Researcher: The target is a TNFR-Cys domain-containing protein from Callorhinchus milii: MGLNPGFLLFFTWPLVDVMTVDDCQEHEYWAEGGNCVACKECGAGLELSQDCGFGTGGDGQCVRCGHNRYKETWGFGKCKRCLSCSLFNRLQKSNCTALSNSVCGDCLVG

The starting minibinder has 67 residues: DKELKKIFEKIMEIIEKIHEIIKQEILKRYGKGTDKVIELVKKLNDLVEEIEYAIRMAYLRIKKLLQ

The two are predicted to dock like this:
Amino acid sequence: MGLNPGFLLFFTWPLVDVMTVDDCQEHEYWAEGGNCVACKECGAGLELSQDCGFGTGGDGQCVRCGHNRYKETWGFGKCKRCLSCSLFNRLQKSNCTALSNSVCGDCLVG
Amino acid sequence: DKELKKIFEKIMEIIEKIHEIIKQEILKRYGKGTDKVIELVKKLNDLVEEIEYAIRMAYLRIKKLLQ
Repeated sequence: MGLNPGFLLFFTWPLVDVMTVDDCQEHEYWAEGGNCVACKECGAGLELSQDCGFGTGGDGQCVRCGHNRYKETWGFGKCKRCLSCSLFNRLQKSNCTALSNSVCGDCLVG
Repeated sequence: DKELKKIFEKIMEIIEKIHEIIKQEILKRYGKGTDKVIELVKKLNDLVEEIEYAIRMAYLRIKKLLQ
């Protein structure tokens, strides 16, 4: 008893329809209307309130970067971690803000 | 599904440990405080952010497929 090509096509037809229903790309989520919708992009200093992509997520909100995190540009990305200048034995020339990374200055005394 | 979240959280924890190990090796090999070392650590931080993002997206995709 061997499987023939026609038999396999018969069983795969319904599965193909089901598996292609939610075919959203990296920056898309599956909306209630039954289609893929682009994830929201957030401006500098803001990141999306919920993870979004590959069909997961929804119409979230842009929220301010958390403590010690920053985002310099508009887009899909999450806020990034700031540098700690004390790690390099340096003063903070510029502090970490939601919009900008730390910039390290002169060496610490000692 | 709680098991999947637990695995995801463990993987993220391991990534943070590896991040710290590599950062300390950079400081040891090239010394503290040079502009080159600061640049390397910044690049490392950016790479880790990219890796963590990719893992989070994979987690979301797997979670969706299991629902």

Where do they meet?

Modeller: Every structure and binding change here is computed, not measured. The binder is two helices joined by a loop. Its L27, V37, I38 and V41 gather around target F88, while its E16, E49 and E52 form salt bridges with target R81. Farther along helix 2, it lies against target D51, F54 and T56. This design is our reference until another betters it.

Researcher: Would you keep or drop a design with Q24F, I38G and E49R?

Modeller: Drop it; predicted binding suffers badly. The design cannot be placed reliably, so its contacts are unknown. Glycine removes the side chain that met target F88 and R90, and arginine brings positive charge toward target R69 and R81. Either could hurt.

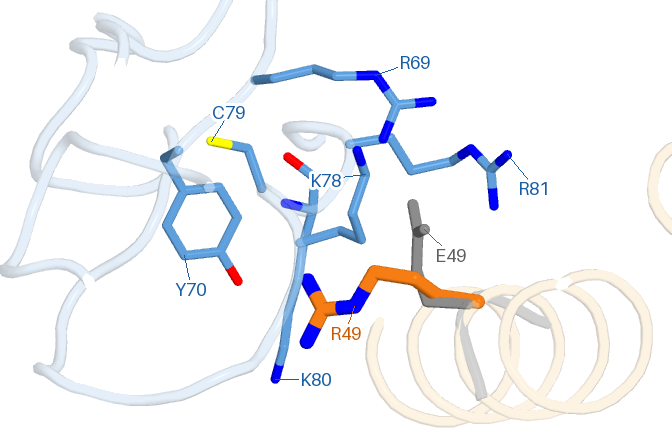
E49R laid onto the reference pose near target R69 and R81, with the old side chain gray, the new one orange and target residues blue. The close-ups each come from a single predicted structure, whose polar contacts are dashed; the text follows the consensus of the predictions, so the two can differ.

Researcher: True or false: K42A, Y53E and L60W together change binding very little.

Modeller: False; modelled binding deteriorates. The tryptophan keeps leucine's contacts with target D51 and T56 and adds a hydrogen bond to D51, but binder E49 loses contacts with target K80 and the R81 backbone. Positions 42 and 53 remain peripheral, though their effects cannot be separated out.

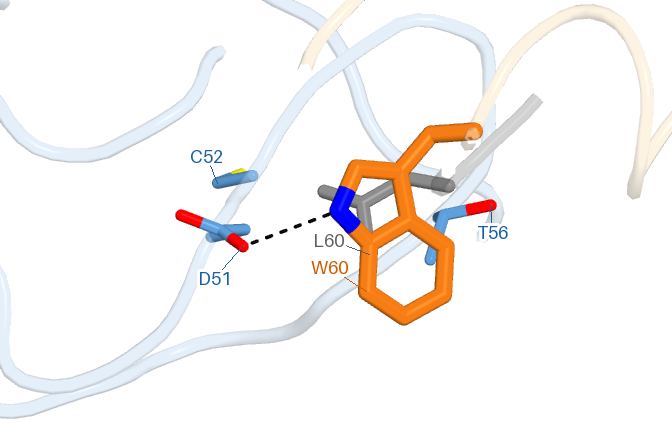
L60W beside target D51, C52 and T56.

Researcher: I only have budget for improvements. Does V41K qualify?

Modeller: It doesn't; predicted binding falls sharply. Lysine still meets target F88 and also reaches L83, but binder K23 and L27 lose target L87. A charge probably sits poorly in this hydrophobic cluster.

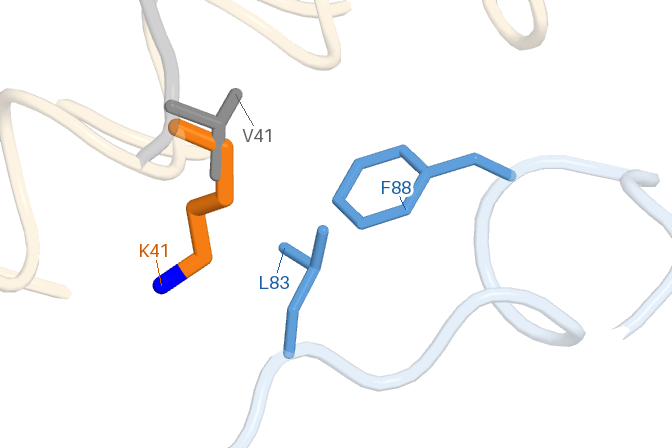
V41K beside target L83 and F88.

Researcher: Suppose K32Y, G33L and K64R were introduced. What would happen?

Modeller: Little change is predicted, so the reference stays. In the loop, tyrosine rests against target L87, F88 and N89, while position 33 loses its backbone hydrogen bond to target R90. The arginine settles against target W30 and G55, which lysine only grazed. Gains and losses may cancel.

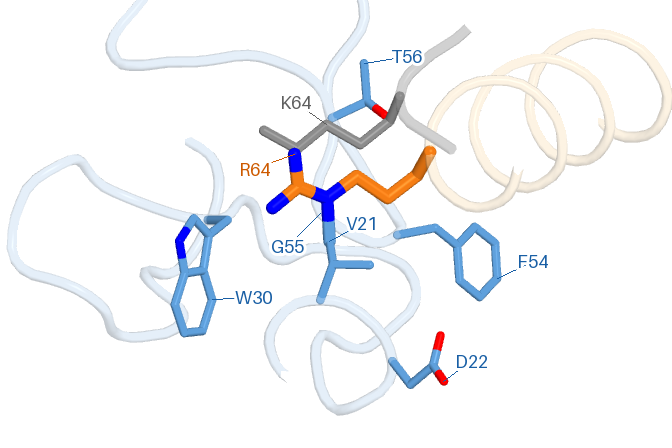
K64R near target W30, G55 and T56.

Researcher: Does L60Y gain or lose affinity?

Modeller: It loses predicted affinity. Like tryptophan, tyrosine adds a hydrogen bond to target D51, and binder E49 again loses target K80 and the R81 backbone. A bulky ring here may shift how helix 2 sits.

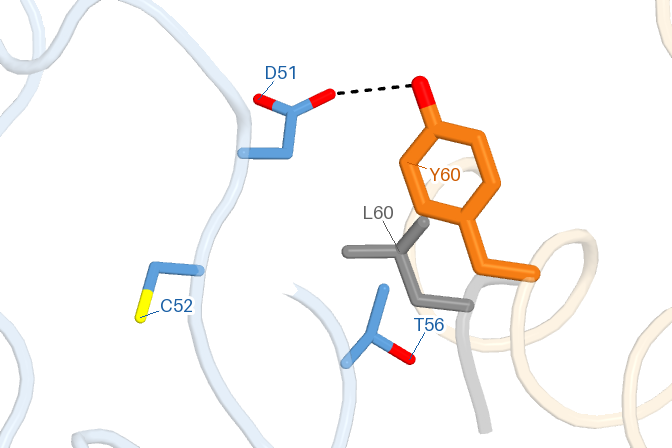
L60Y beside target D51, C52 and T56.

Researcher: Keep or drop E16D with E49Q and Y53V?

Modeller: Drop it; computed binding suffers. The shorter aspartate hardly reaches target R81, neutral glutamine gives up the salt bridges to target R69 and R81, and valine finds no lasting partner. Weaker charge pairing is a plausible cause.

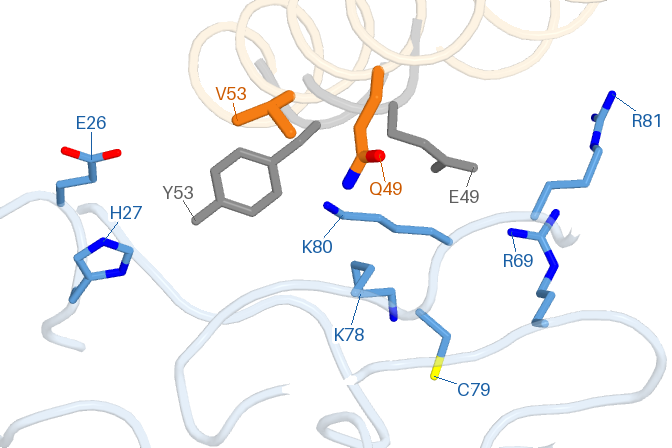
E49Q and Y53V near target E26, H27, R69 and R81.

Researcher: True or false: E16R, D46E and E49L leave binding much as it is.

Modeller: False; predicted binding deteriorates greatly. Binder E46 gains a salt bridge to target K80, but positions 16 and 49 both let go of target R81, and the leucine retains only K80. The new pairing apparently cannot compensate.

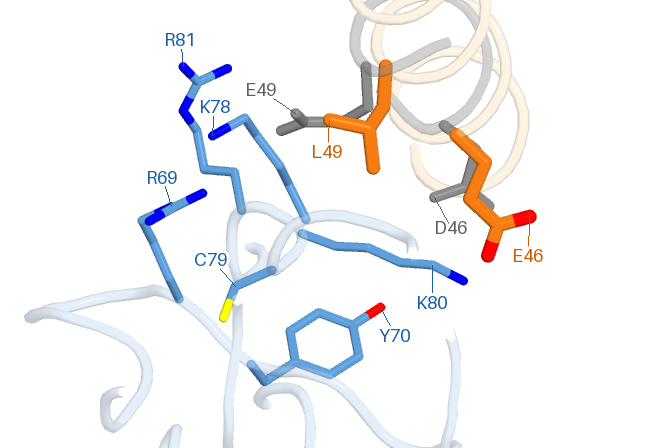
E49L and D46E near target R69, K80 and R81.

Researcher: Does L60F earn a place in my budget?

Modeller: It doesn't; modelled binding goes down. Phenylalanine still meets target D51 and T56, and binder M57 gains contacts, but binder R61 loses target F54. This position seems ill suited to aromatic rings, with or without a hydrogen bond.

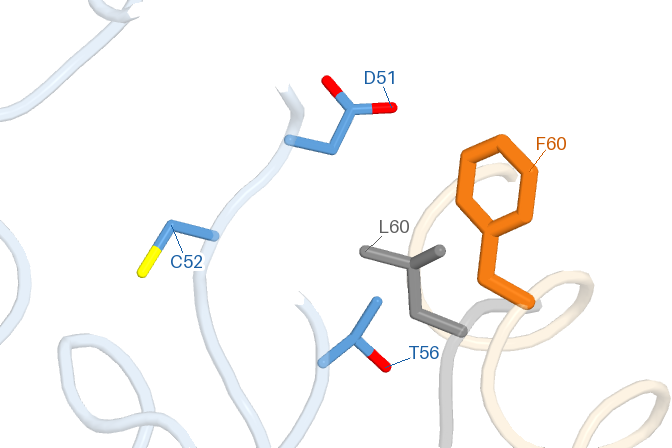
L60F beside target D51, C52 and T56.

Researcher: What would happen with E16Q, R56G and L60A?

Modeller: Binding is expected to weaken greatly, and no dependable arrangement emerges. The substitutions remove charges that paired with target R81 and D51 and trim the leucine that met D51 and T56. Glycine may also loosen helix 2.

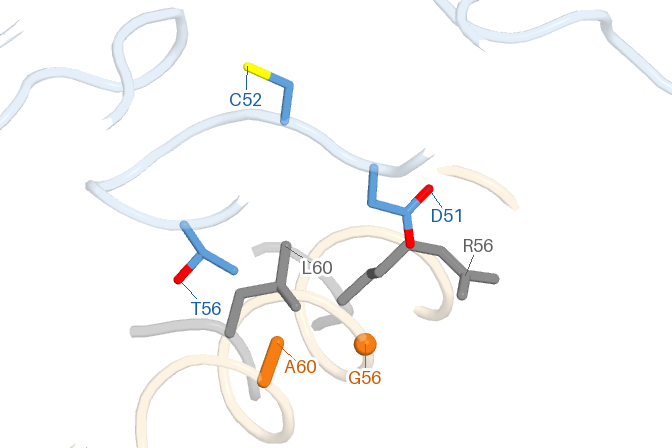
L60A and R56G near target D51, C52 and T56.

Researcher: Explain whether E49Y gains or loses affinity.

Modeller: It gains predicted affinity and becomes the reference. Tyrosine gives up the salt bridges to target R69 and R81, instead lying against target K78 and K80 and hydrogen bonding to the K78 backbone. Lysine's long hydrocarbon stem can make a good surface for a ring, which may explain the gain. Binder L60 also picks up target C52 and G53.

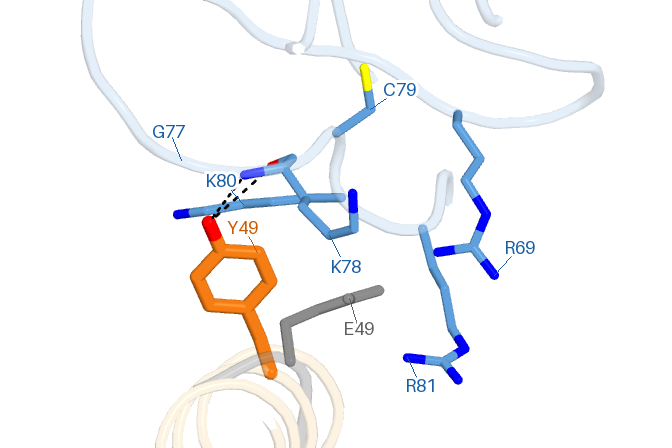
E49Y among target R69, K78, K80 and R81.

Researcher: Would you keep or drop D46E on this new reference?

Modeller: Either way; predicted binding hardly shifts, so it isn't carried forward. Aspartate only brushes target K80, and glutamate makes no stable contact here.

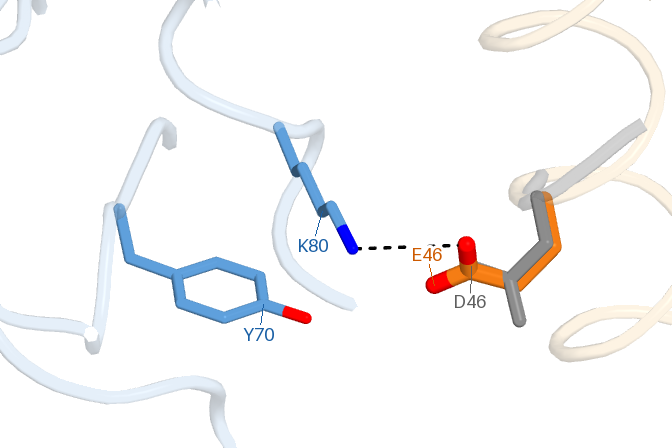
D46E near target Y70 and K80.

Researcher: True or false: Y49W changes binding very little.

Modeller: True, as modelled, and tyrosine stays. Tryptophan preserves the hydrogen bond to the target K78 backbone and lies against target G77 and K80. Elsewhere, contact with target C104 appears and contacts with L87 and C52 are lost. Either ring seems to serve.

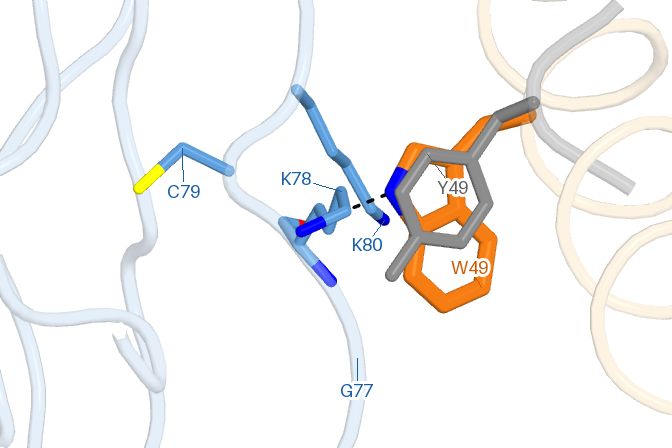
Y49W beside target G77, K78 and K80.

Researcher: Does N45G with E52R and L60E qualify as an improvement?

Modeller: It doesn't; computed binding drops steeply, with no trustworthy placement. Reversing the charge at 52 could turn attraction to target R81 into repulsion, and glutamate at 60 would face acidic target D51. Neither effect is isolated.

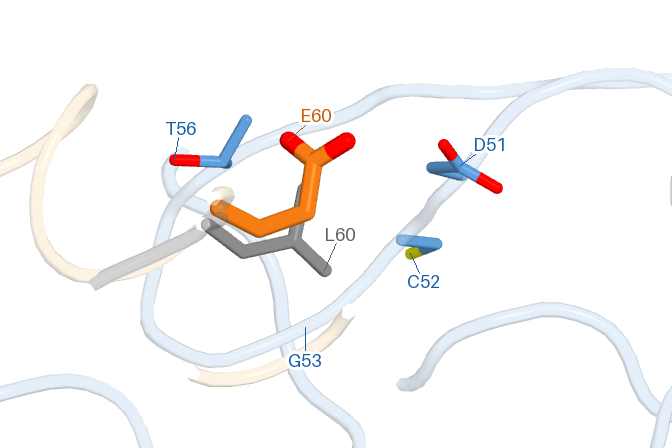
L60E laid onto the reference pose near target D51, G53 and T56.

Researcher: Suppose L60K were introduced alone.

Modeller: Binding is predicted to weaken greatly. Lysine forms a salt bridge with target D51 but loses leucine's contacts with target C52 and G53 and the backbone hydrogen bond to T56. A close fit appears to matter more here than complementary charge.

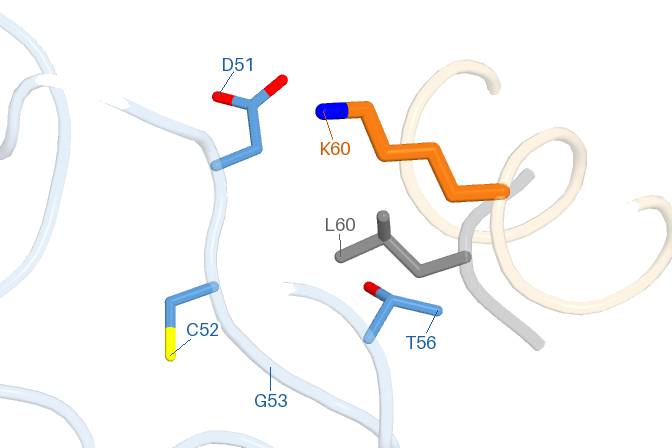
L60K beside target D51, C52, G53 and T56.

Researcher: Do K32R, K63E and K64R together gain or lose affinity?

Modeller: They gain predicted affinity, and all join the reference. Binder R32 keeps target F88 and adds a hydrogen bond to the L87 backbone. Binder E63 closes onto target T56, while R64 keeps target G55 and adds W30 and a backbone hydrogen bond to T56. No single substitution can take the credit, and K64R also appears in an earlier, neutral design.

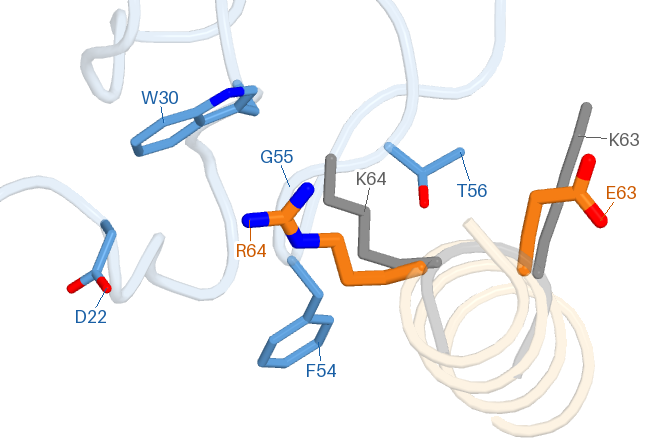
K64R and K63E near target W30, G55 and T56.

Researcher: Keep or drop F8K with H19R and R64A?

Modeller: Drop it; modelled binding suffers. The lysine gains a salt bridge to target D51, but arginine at 19 puts positive charge beside target R81, and alanine loses target W30 and G55. Either cost might outweigh the gain.

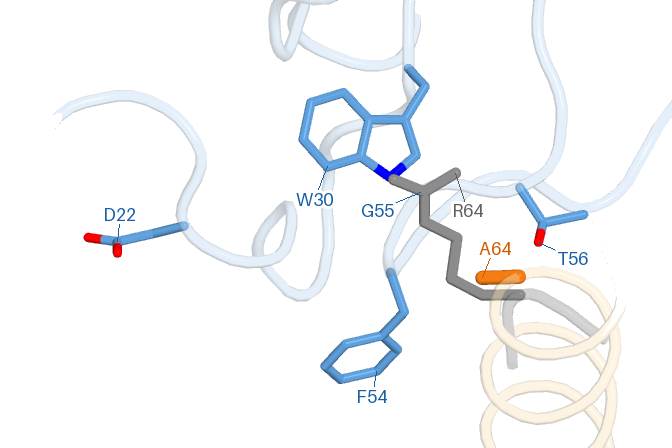
R64A near target W30, G55 and T56.

Researcher: True or false: K42R, R56Y and L60E make little difference.

Modeller: False; predicted binding deteriorates severely, and the new contacts cannot be established. Tyrosine cannot keep arginine's salt bridge to target D51, and glutamate would bring a like charge to that same aspartate, so the pair may undo this end of the interface.

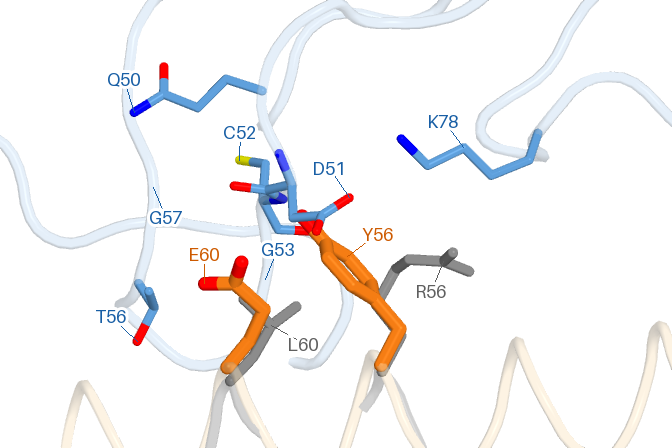
L60E and R56Y laid onto the reference pose near target D51, T56 and K78.

Researcher: Which design is best overall?

Modeller: The one carrying K32R, E49Y, K63E and K64R. It is predicted to bind far better than the start, with a confidently modelled interface: DKELKKIFEKIMEIIEKIHEIIKQEILKRYGRGTDKVIELVKKLNDLVYEIEYAIRMAYLRIERLLQ

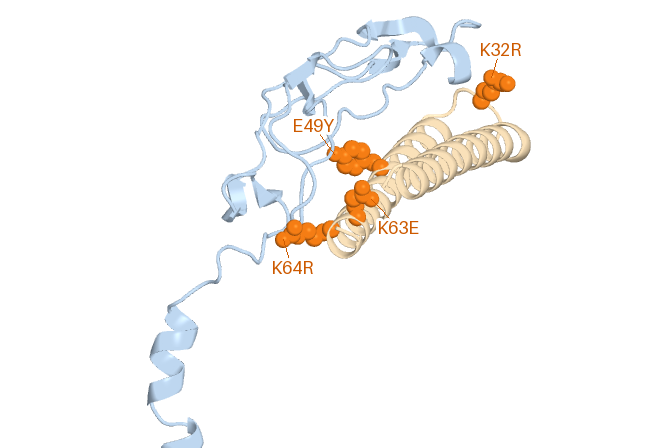
The final complex, with the target pale blue, the binder pale orange and side chains that differ from the start as orange spheres.

Researcher: What does this target want from a binder?

Modeller: The predictions favor hydrophobic side chains at binder positions 27, 37, 38 and 41 around target F88, and glutamates at 16 and 52 facing target R81, though those acids are only ever changed alongside other residues. At 49 they favor an aromatic ring that can hydrogen bond to the target K78 backbone. They favor leucine at 60, with binder R56 paired to target D51, and, as a group, binder R32, E63 and R64.

They argue against lysine at 41 and aromatic or charged residues at 60. Less certainly, they disfavor glycine within helix 2 and positive charge near target R81. An added salt bridge or hydrogen bond is no assurance of better predicted binding when existing packing is lost.